# Substitutions in a minibinder against a bacterial transglutaminase-like domain-containing protein

Target sequence: MPWQRQMMLPYLLPPELPETQLRQLNDFAMSFGERNDSHLINSLVDINKKIHEDFSYVPGITFLEATAFDVFSMRKGVCQDFANLFICLCRLLNIPARYRLGHIYTGGNYENKLQSDASHAWAEVYLPFLGWRGFYPTNGCMVAQDHVRVAYGRNY

Starting binder sequence: SEAREFVLELLEEAKRELTKRDPRVASIFDELIEIVRRRSDVSDEVREEVLEAAREEARRAGVSASQRESIKSAVKYAFRQAQFIEAQ

Co-folded model of the target and the binder:
């Protein structure tokens, strides 16, 4: 099958981290699989919601080399940080994931929640038979029509 | 079988890519590929045998924790994709 023969390995590689940090991230990732009976989509939706609900969006907190573990530890970040953490957790669950850069059109009616025209980052996850699907943990949503894709890569 | 050949293809690709980061990985994948070649199916029992061999070979070679996770991810992905082939 053509989609099964795509080179996915680059999107399966977890970040280079010390063993104790990888273990904690892996335990966190596996907890979503366990409570969702290893249901793939339910686990992804749950991770997306957990990051949105339990992590704080803090403009200006980003430093260039924050790792997925730094974000996990601090429970704070911006959209790039949350996308990278989401991607890390997906890869630890053996699900191909990649970083997506894009834009969100506000239309002037976003209810005071997002700055228009800024570049935003989210995750794309490769689902069997469905292809790449977008998850935006900053807002706890799946990618919709108001997201315009610009570029993708392994990580930020 | 078609599924078994697909696992072998994915393991060969993982070998090529991960060996670029650490040449010691090549012999680990050679062992994993040999296990798959000796089996007639891609059952969960075969997957667990391959994963156990991967853990043991990676420990013996002394590759990093991140490389051990990368090898595990490649194996799990390969068997999952083969199971989709068998399910159709």
């Amino acid at each position: 099958m053509p989609w099964q023969r795509q080179m996915m390995l680059p999107y399966l590689l977890p970040p280079e981290l010390p063993e104790t940090q990888l273990r904690q991230l892996n335990d966190f990732a596996m907890s979503f699989g366990e409570r969702n009976d290893s249901h793939l989509i339910n686990s992804l939706v749950d991770i997306n919601k957990k990051i949105h609900e339990d992590f704080s969006y803090v403009p200006g907190i980003t430093f260039l080399e924050a790792t997925a573990f730094d974000v996990f530890s601090m429970r704070k970040g911006v959209c790039q940080d949350f996308a990278n953490l989401f991607i890390c957790l997906c890869r630890l669950l053996n699900i191909p994931a990649r970083y997506r850069l894009g834009h969100i059109y506000t239309g002037g009616n976003y209810e005071n929640k997002l700055q228009s025209d800024a570049s935003h980052a989210w995750a794309e996850v490769y689902l069997p038979f469905l292809g790449w699907r977008g998850f935006y943990p900053t807002n706890g949503c799946m990618v919709a029509q108001d997201h315009v894709r610009v570029a993708y890569g392994r990580n930020y | 079988s078609e599924a078994r050949e697909f696992v072998l293809e994915l393991l060969e690709e993982a070998k090529r890519e991960l060996t670029k980061r650490d040449p010691r990985v090549a012999s680990i994948f050679d062992e994993l590929i040999e296990i798959v070649r000796r089996r007639s199916d891609v059952s969960d029992e075969v997957r667990e045998e391959v994963l156990e061999a991967a853990r043991e070979e990676a420990r013996r070679a002394g590759v990093s924790a991140s490389q051990r996770e990368s090898i595990k991810s490649a194996v799990k992905y390969a068997f999952r994709q083969a199971q989709f082939i068998e399910a159709q």

All structures and binding outcomes described here were computed, and none was measured.

## Trial 1: R80E

Binder R80, in helix 4, lay against target N94 and hydrogen-bonded to its backbone. For R80E, predicted binding was lower. The variant had no reliable docked structure, but glutamate is shorter and cannot donate a hydrogen bond, so it probably could not replace arginine. The starting design remained the best design so far.

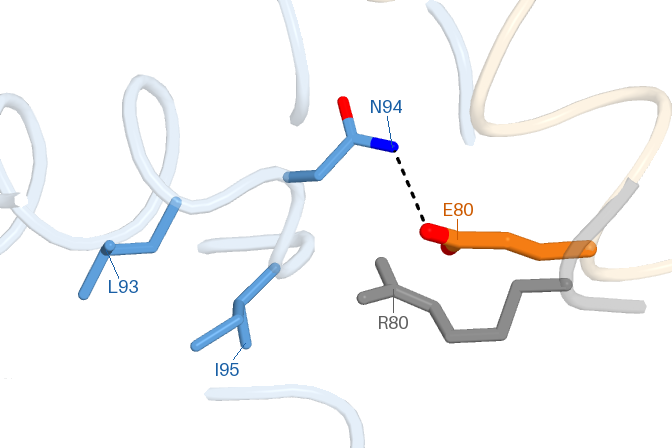
R80E beside target L93, N94 and I95, with the old side chain gray, the new one orange and target residues blue. Here and below, any dashes link polar atoms that lie close in one sampled model; the discussion ignores those that don't recur across predictions.

## Trial 2: A65K

Binder A65, also in helix 4, rested against target E19. The computed binding outlook for A65K was strongly negative, and it was discarded. No dependable pose emerged. Although lysine complements glutamate in charge, the site may not accommodate a long, charged side chain.

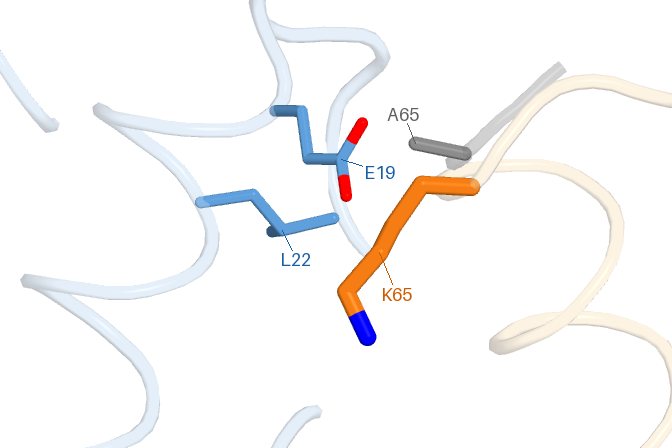
A65K with target E19 and L22.

## Trial 3: S70I

Binder S70, in helix 4, only grazed target L13 and P14. Applied to the best design so far, S70I was predicted to disfavor binding, so serine stayed. The variant could not be placed with confidence. Nonpolar neighbors might seem to suit isoleucine, but its branched side chain may have needed more room than was available.

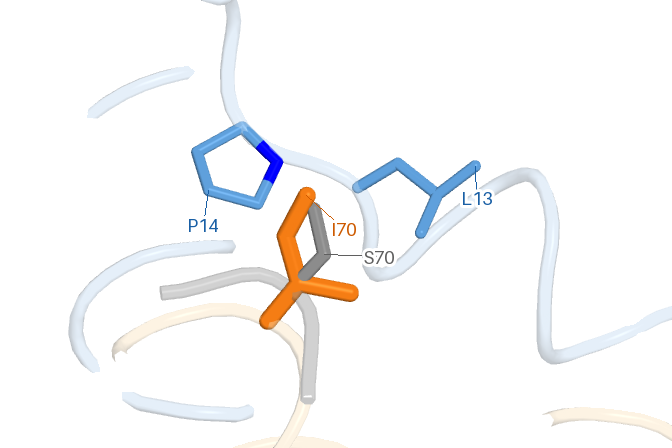
S70I with target L13 and P14.

## Trial 4: A65E and F84K

In the binder's helix 4, A65 touched target E19 and F84 lay against target P128. With A65E and F84K together, affinity was expected to fall sharply, and neither was kept. The binding geometry was uncertain. Glutamate could have repelled E19, and lysine could have forfeited aromatic packing on the proline, but their effects could not be separated.

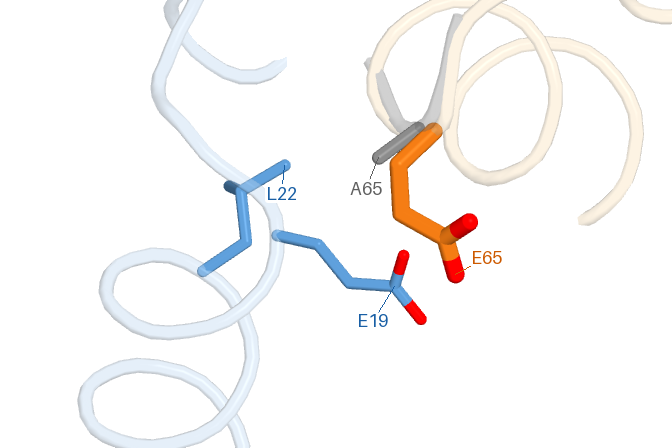
A65E with target E19 and L22, the variant overlaid on the earlier design's pose.

## Trial 5: S66G and R80K

Binder S66, in helix 4, touched target E16 and hydrogen-bonded to the backbone of P15 and L17, while binder R80 bonded to the backbone of target N94. With the best design so far as the baseline, S66G and R80K lowered predicted affinity and were dropped. No trustworthy complex was obtained. Glycine lacks serine's hydroxyl, and lysine keeps arginine's charge without its branched array of hydrogen-bond donors. Either loss could have mattered.

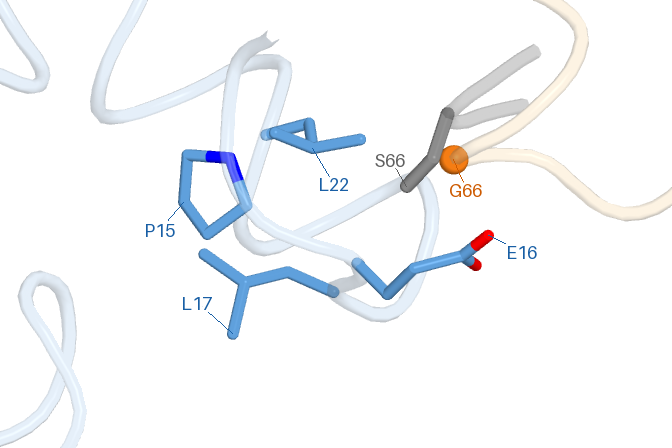
S66G with target P15, E16, L17 and L22.

## Trial 6: R21E and A74F

Binder R21, in helix 1, formed a salt bridge with target E16, and binder A74, in helix 4, brushed target L9. Following R21E and A74F, the modelled complex was much less stable, and both were rejected. Its arrangement was unresolved, leaving repulsion from E16 and crowding by the new ring as possible causes.

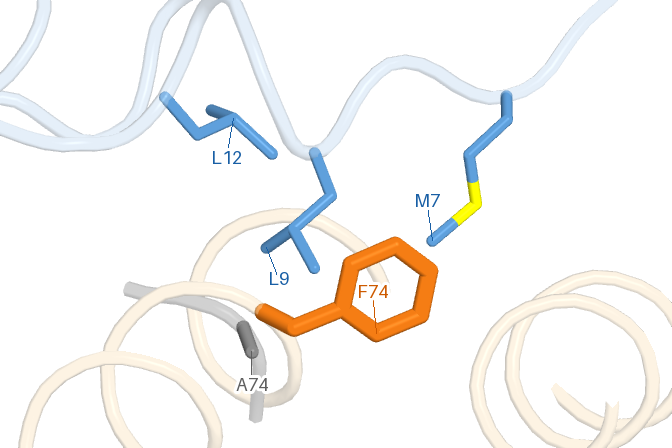
A74F with target M7, L9 and L12.

## Trial 7: F84R

The ring of binder F84 sat against target P128. For F84R, predicted binding was lower, so phenylalanine was retained. There was no convincing pose to inspect. Aromatic faces pack well on proline rings, and a flexible, charged side chain was probably a poor replacement, as lysine may have been in trial 4.

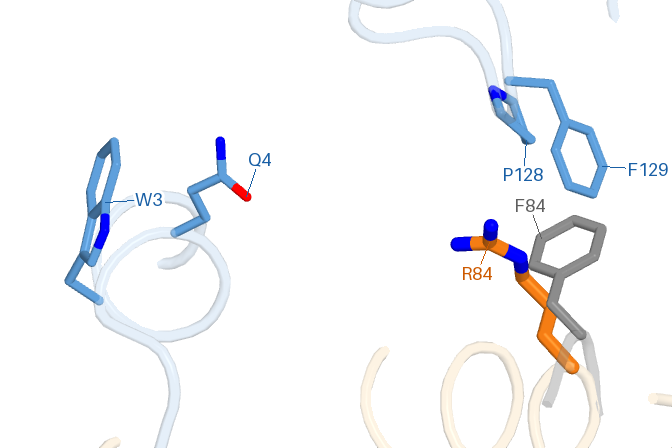
F84R with target W3, Q4, P128 and F129.

## Trial 8: A65V

Binder A65 again offered its methyl group to target E19. The computed binding outlook for A65V was roughly neutral, and it was not adopted. Valine kept the E19 contact. Elsewhere, binder E13 left target M7, binder R68 lost its salt bridge to target E19, and binder R80 stopped packing against target N94. Position 65 apparently tolerated a compact nonpolar residue better than a long, charged one.

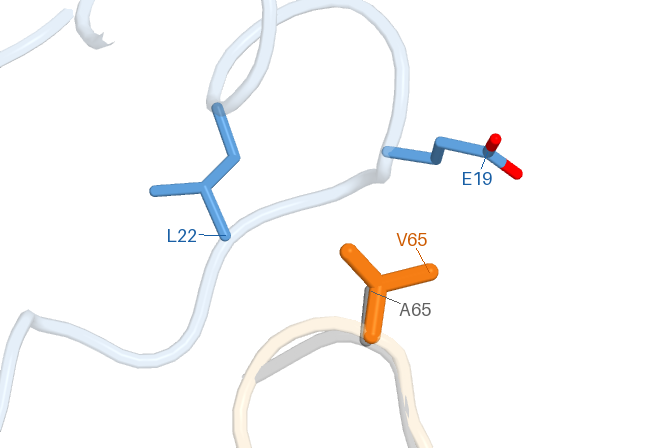
A65V with target E19 and L22.

## Trial 9: R68Y

Binder R68, in helix 4, made a salt bridge with target E19. Applied to the best design so far, R68Y left predicted binding about the same and was not carried forward. Tyrosine made no persistent contact with the target. The bridge therefore seemed to contribute little, as is common for ion pairs that compete with water.

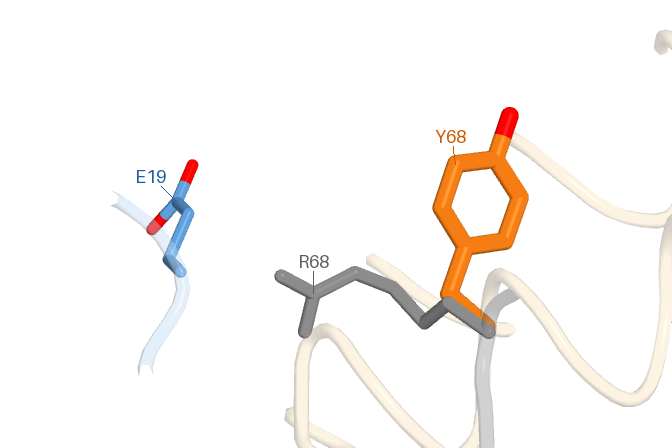
R68Y with target E19.

## Trial 10: R68E

This substitution reversed the charge of binder R68, the partner of target E19. With R68E, affinity was expected to stay about level, and the starting design stood. E68 had no lasting target contact. Binder E69 settled against target P14 and L92, while the bridge between binder R21 and target E16 disappeared. Tolerance of both tyrosine and glutamate suggested that position 68 made few demands.

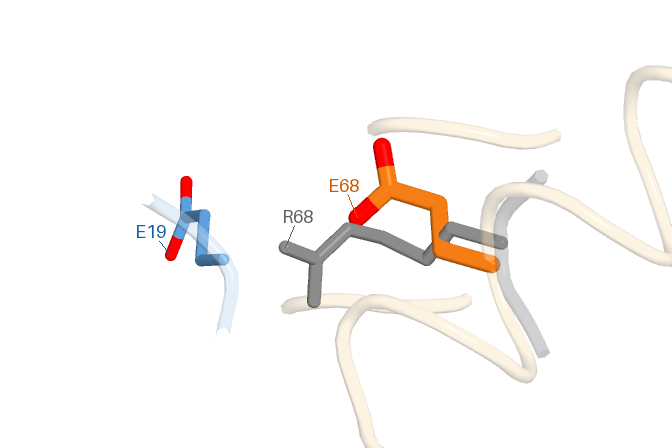
R68E with target E19.

## Trial 11: S73A

Binder S73, in helix 4, hydrogen-bonded to target N94. With the best design so far as the baseline, S73A raised predicted affinity greatly, and the variant took its place. A73 made a backbone hydrogen bond with N94, and binder R80 gained a further hydrogen bond to that residue. Packing of binder A14 on target L9, and of binder Y77 on target P96, was lost. Alanine favors helices and has no hydroxyl to strip of water, which may have let helix 4 seat better against N94.

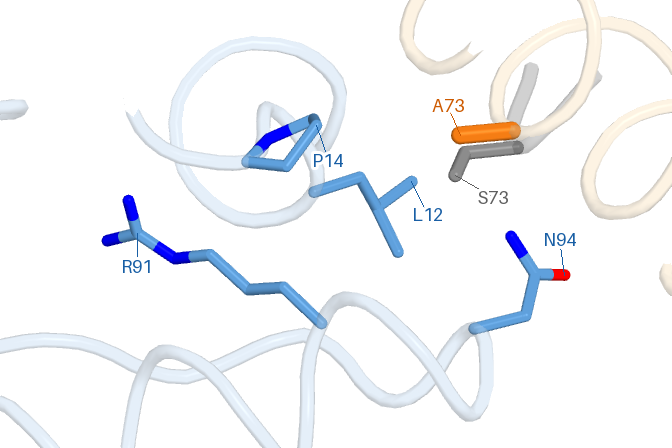
S73A with target L12, P14, R91 and N94.

## Trial 12: E9F and A14G

In helix 1 of the S73A design, E9 had no stable target contact and A14 barely reached target L9. Following E9F and A14G, the modelled complex was less stable, so both were set aside. F9 found no steady partner and G14 still skimmed target L9, so the contacts did not explain the decline. Glycine may have weakened the helix, or the exposed ring may have been costly.

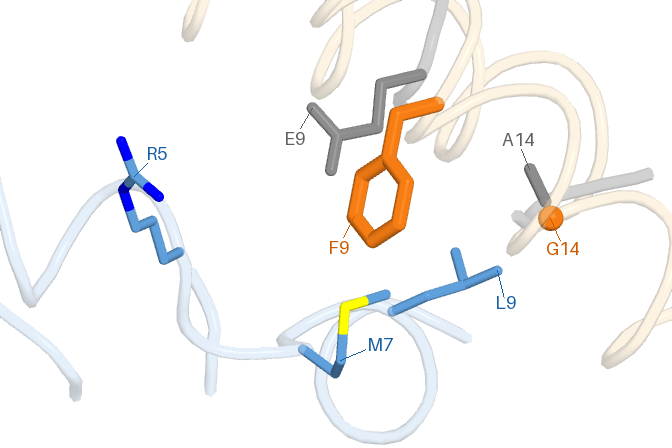
E9F and A14G with target R5, M7 and L9.

## Trial 13: A73R and R80A

Binder A73 and R80 both hydrogen-bonded to target N94, and R80 also lay against it. For A73R with R80A, predicted binding was far lower, and the S73A design was retained. No credible pose was found. Arginine may have crowded position 73, while alanine at 80 had no side-chain donors. Neither effect was isolated.

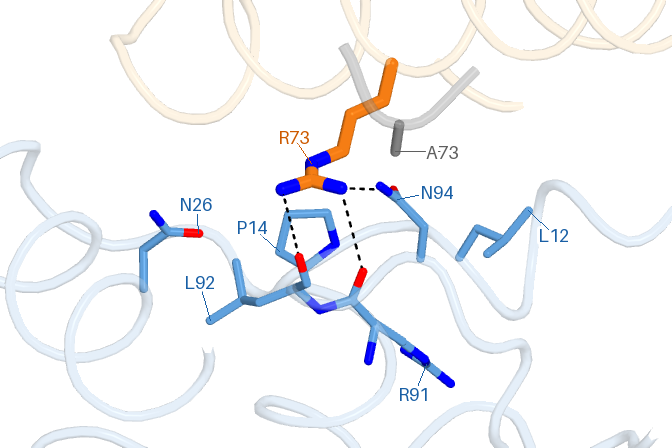
A73R with target L12, P14, N26, R91, L92 and N94.

## Trial 14: L10F and K76M

Binder L10, in helix 1, had no sustained target contact, and binder K76, in helix 4, leaned on target N94. The computed binding outlook for L10F with K76M was positive, and both joined S73A in the best design so far.

F10 reached target L9 and L12, and M76 kept the N94 contact. Binder A14 regained target L9, and binder E69 hydrogen-bonded to target N26 and touched L92, although binder R80 lost its added bond to N94. The larger ring plausibly filled space beside the leucines, but this trial could not apportion the credit.

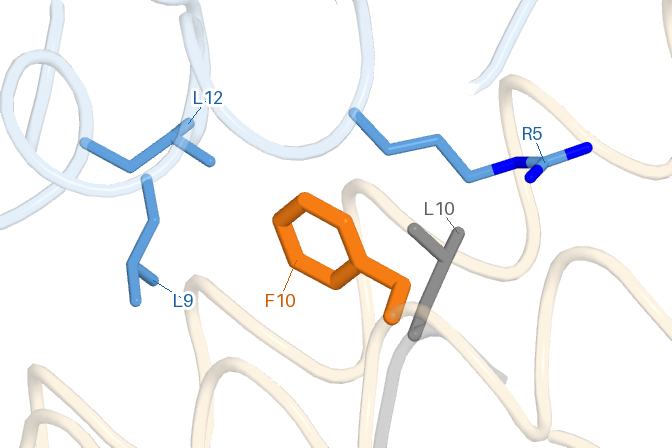
L10F with target R5, L9 and L12.

## Trial 15: M76K

Binder M76 lay against target N94, and M76K restored lysine while leaving F10 in place. Applied to the best design so far, it was predicted to disfavor binding, so methionine stayed. Lysine touched N94 too, and the contacts alone did not distinguish them. The reversal showed that methionine contributed in this background, perhaps by covering that surface without the cost of partly burying a charge.

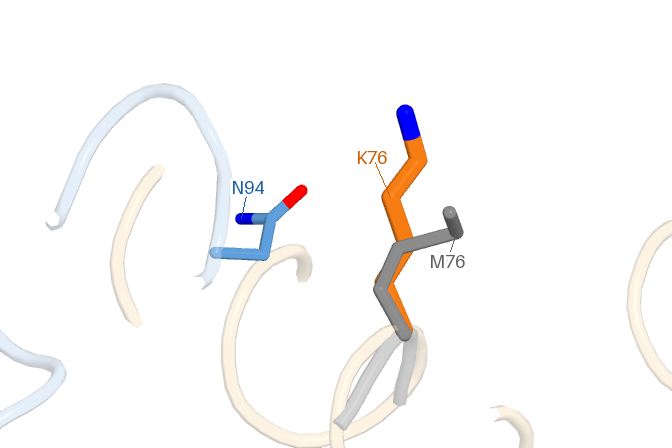
M76K with target N94.

## Trial 16: E69L

Binder E69, in helix 4, hydrogen-bonded to target N26 and touched L92. With E69L, affinity was expected to increase, and the substitution was kept. L69 gave up the hydrogen bond and nestled against target L22 and L92. Matching these leucines with a nonpolar side chain was probably worth more than a polar bond that held a carboxylate beside them.

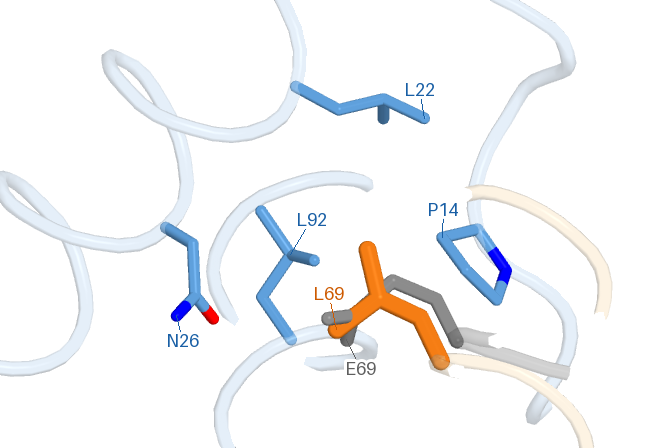
E69L with target P14, L22, N26 and L92.

## The final design

The best design overall carried L10F, E69L, S73A and K76M. Its interface was modelled with confidence, and its predicted binding was far better than that of the starting design.

Final binder sequence: SEAREFVLEFLEEAKRELTKRDPRVASIFDELIEIVRRRSDVSDEVREEVLEAAREEARRAGVSASQRLSIKAAVMYAFRQAQFIEAQ

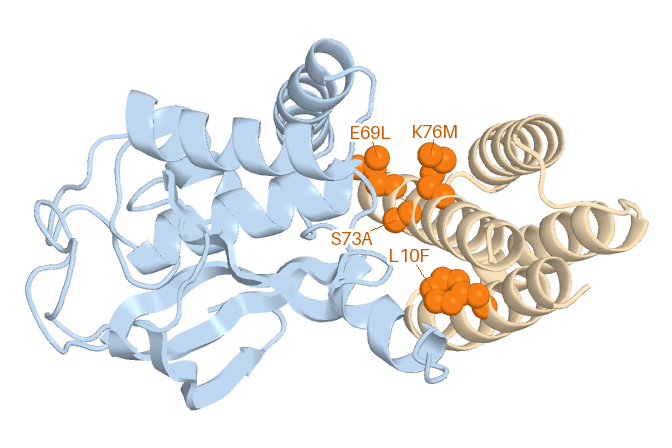
The final complex, with the target pale blue, the binder pale orange and side chains that differ from the start as orange spheres.

## What the predictions favored

The predictions favored nonpolar packing from binder helices 1 and 4. Binder position 69 suited leucine against target L22 and L92, and position 84 an aromatic ring against target P128 and F129. Binder F10 covered target R5, L9 and L12, and binder Y77 covered target M8, L12 and P96, although neither was tested alone.

Around target N94, the preferred binder residues were a small alanine at 73, an uncharged methionine at 76 and arginine at 80, which ultimately hydrogen-bonded to the backbone of target L93 and N94. Positions 65 and 70 were best left compact, whereas the salt bridge from position 68 was dispensable.

The predictions argued against lysine at 65 or 76, isoleucine at 70, glutamate at 80 and arginine at 84. Glycine at 14 or 66, bulk at 73 or 74, phenylalanine at 9 and charge reversal at 21 warranted more tentative caution, since each lost ground only alongside another substitution.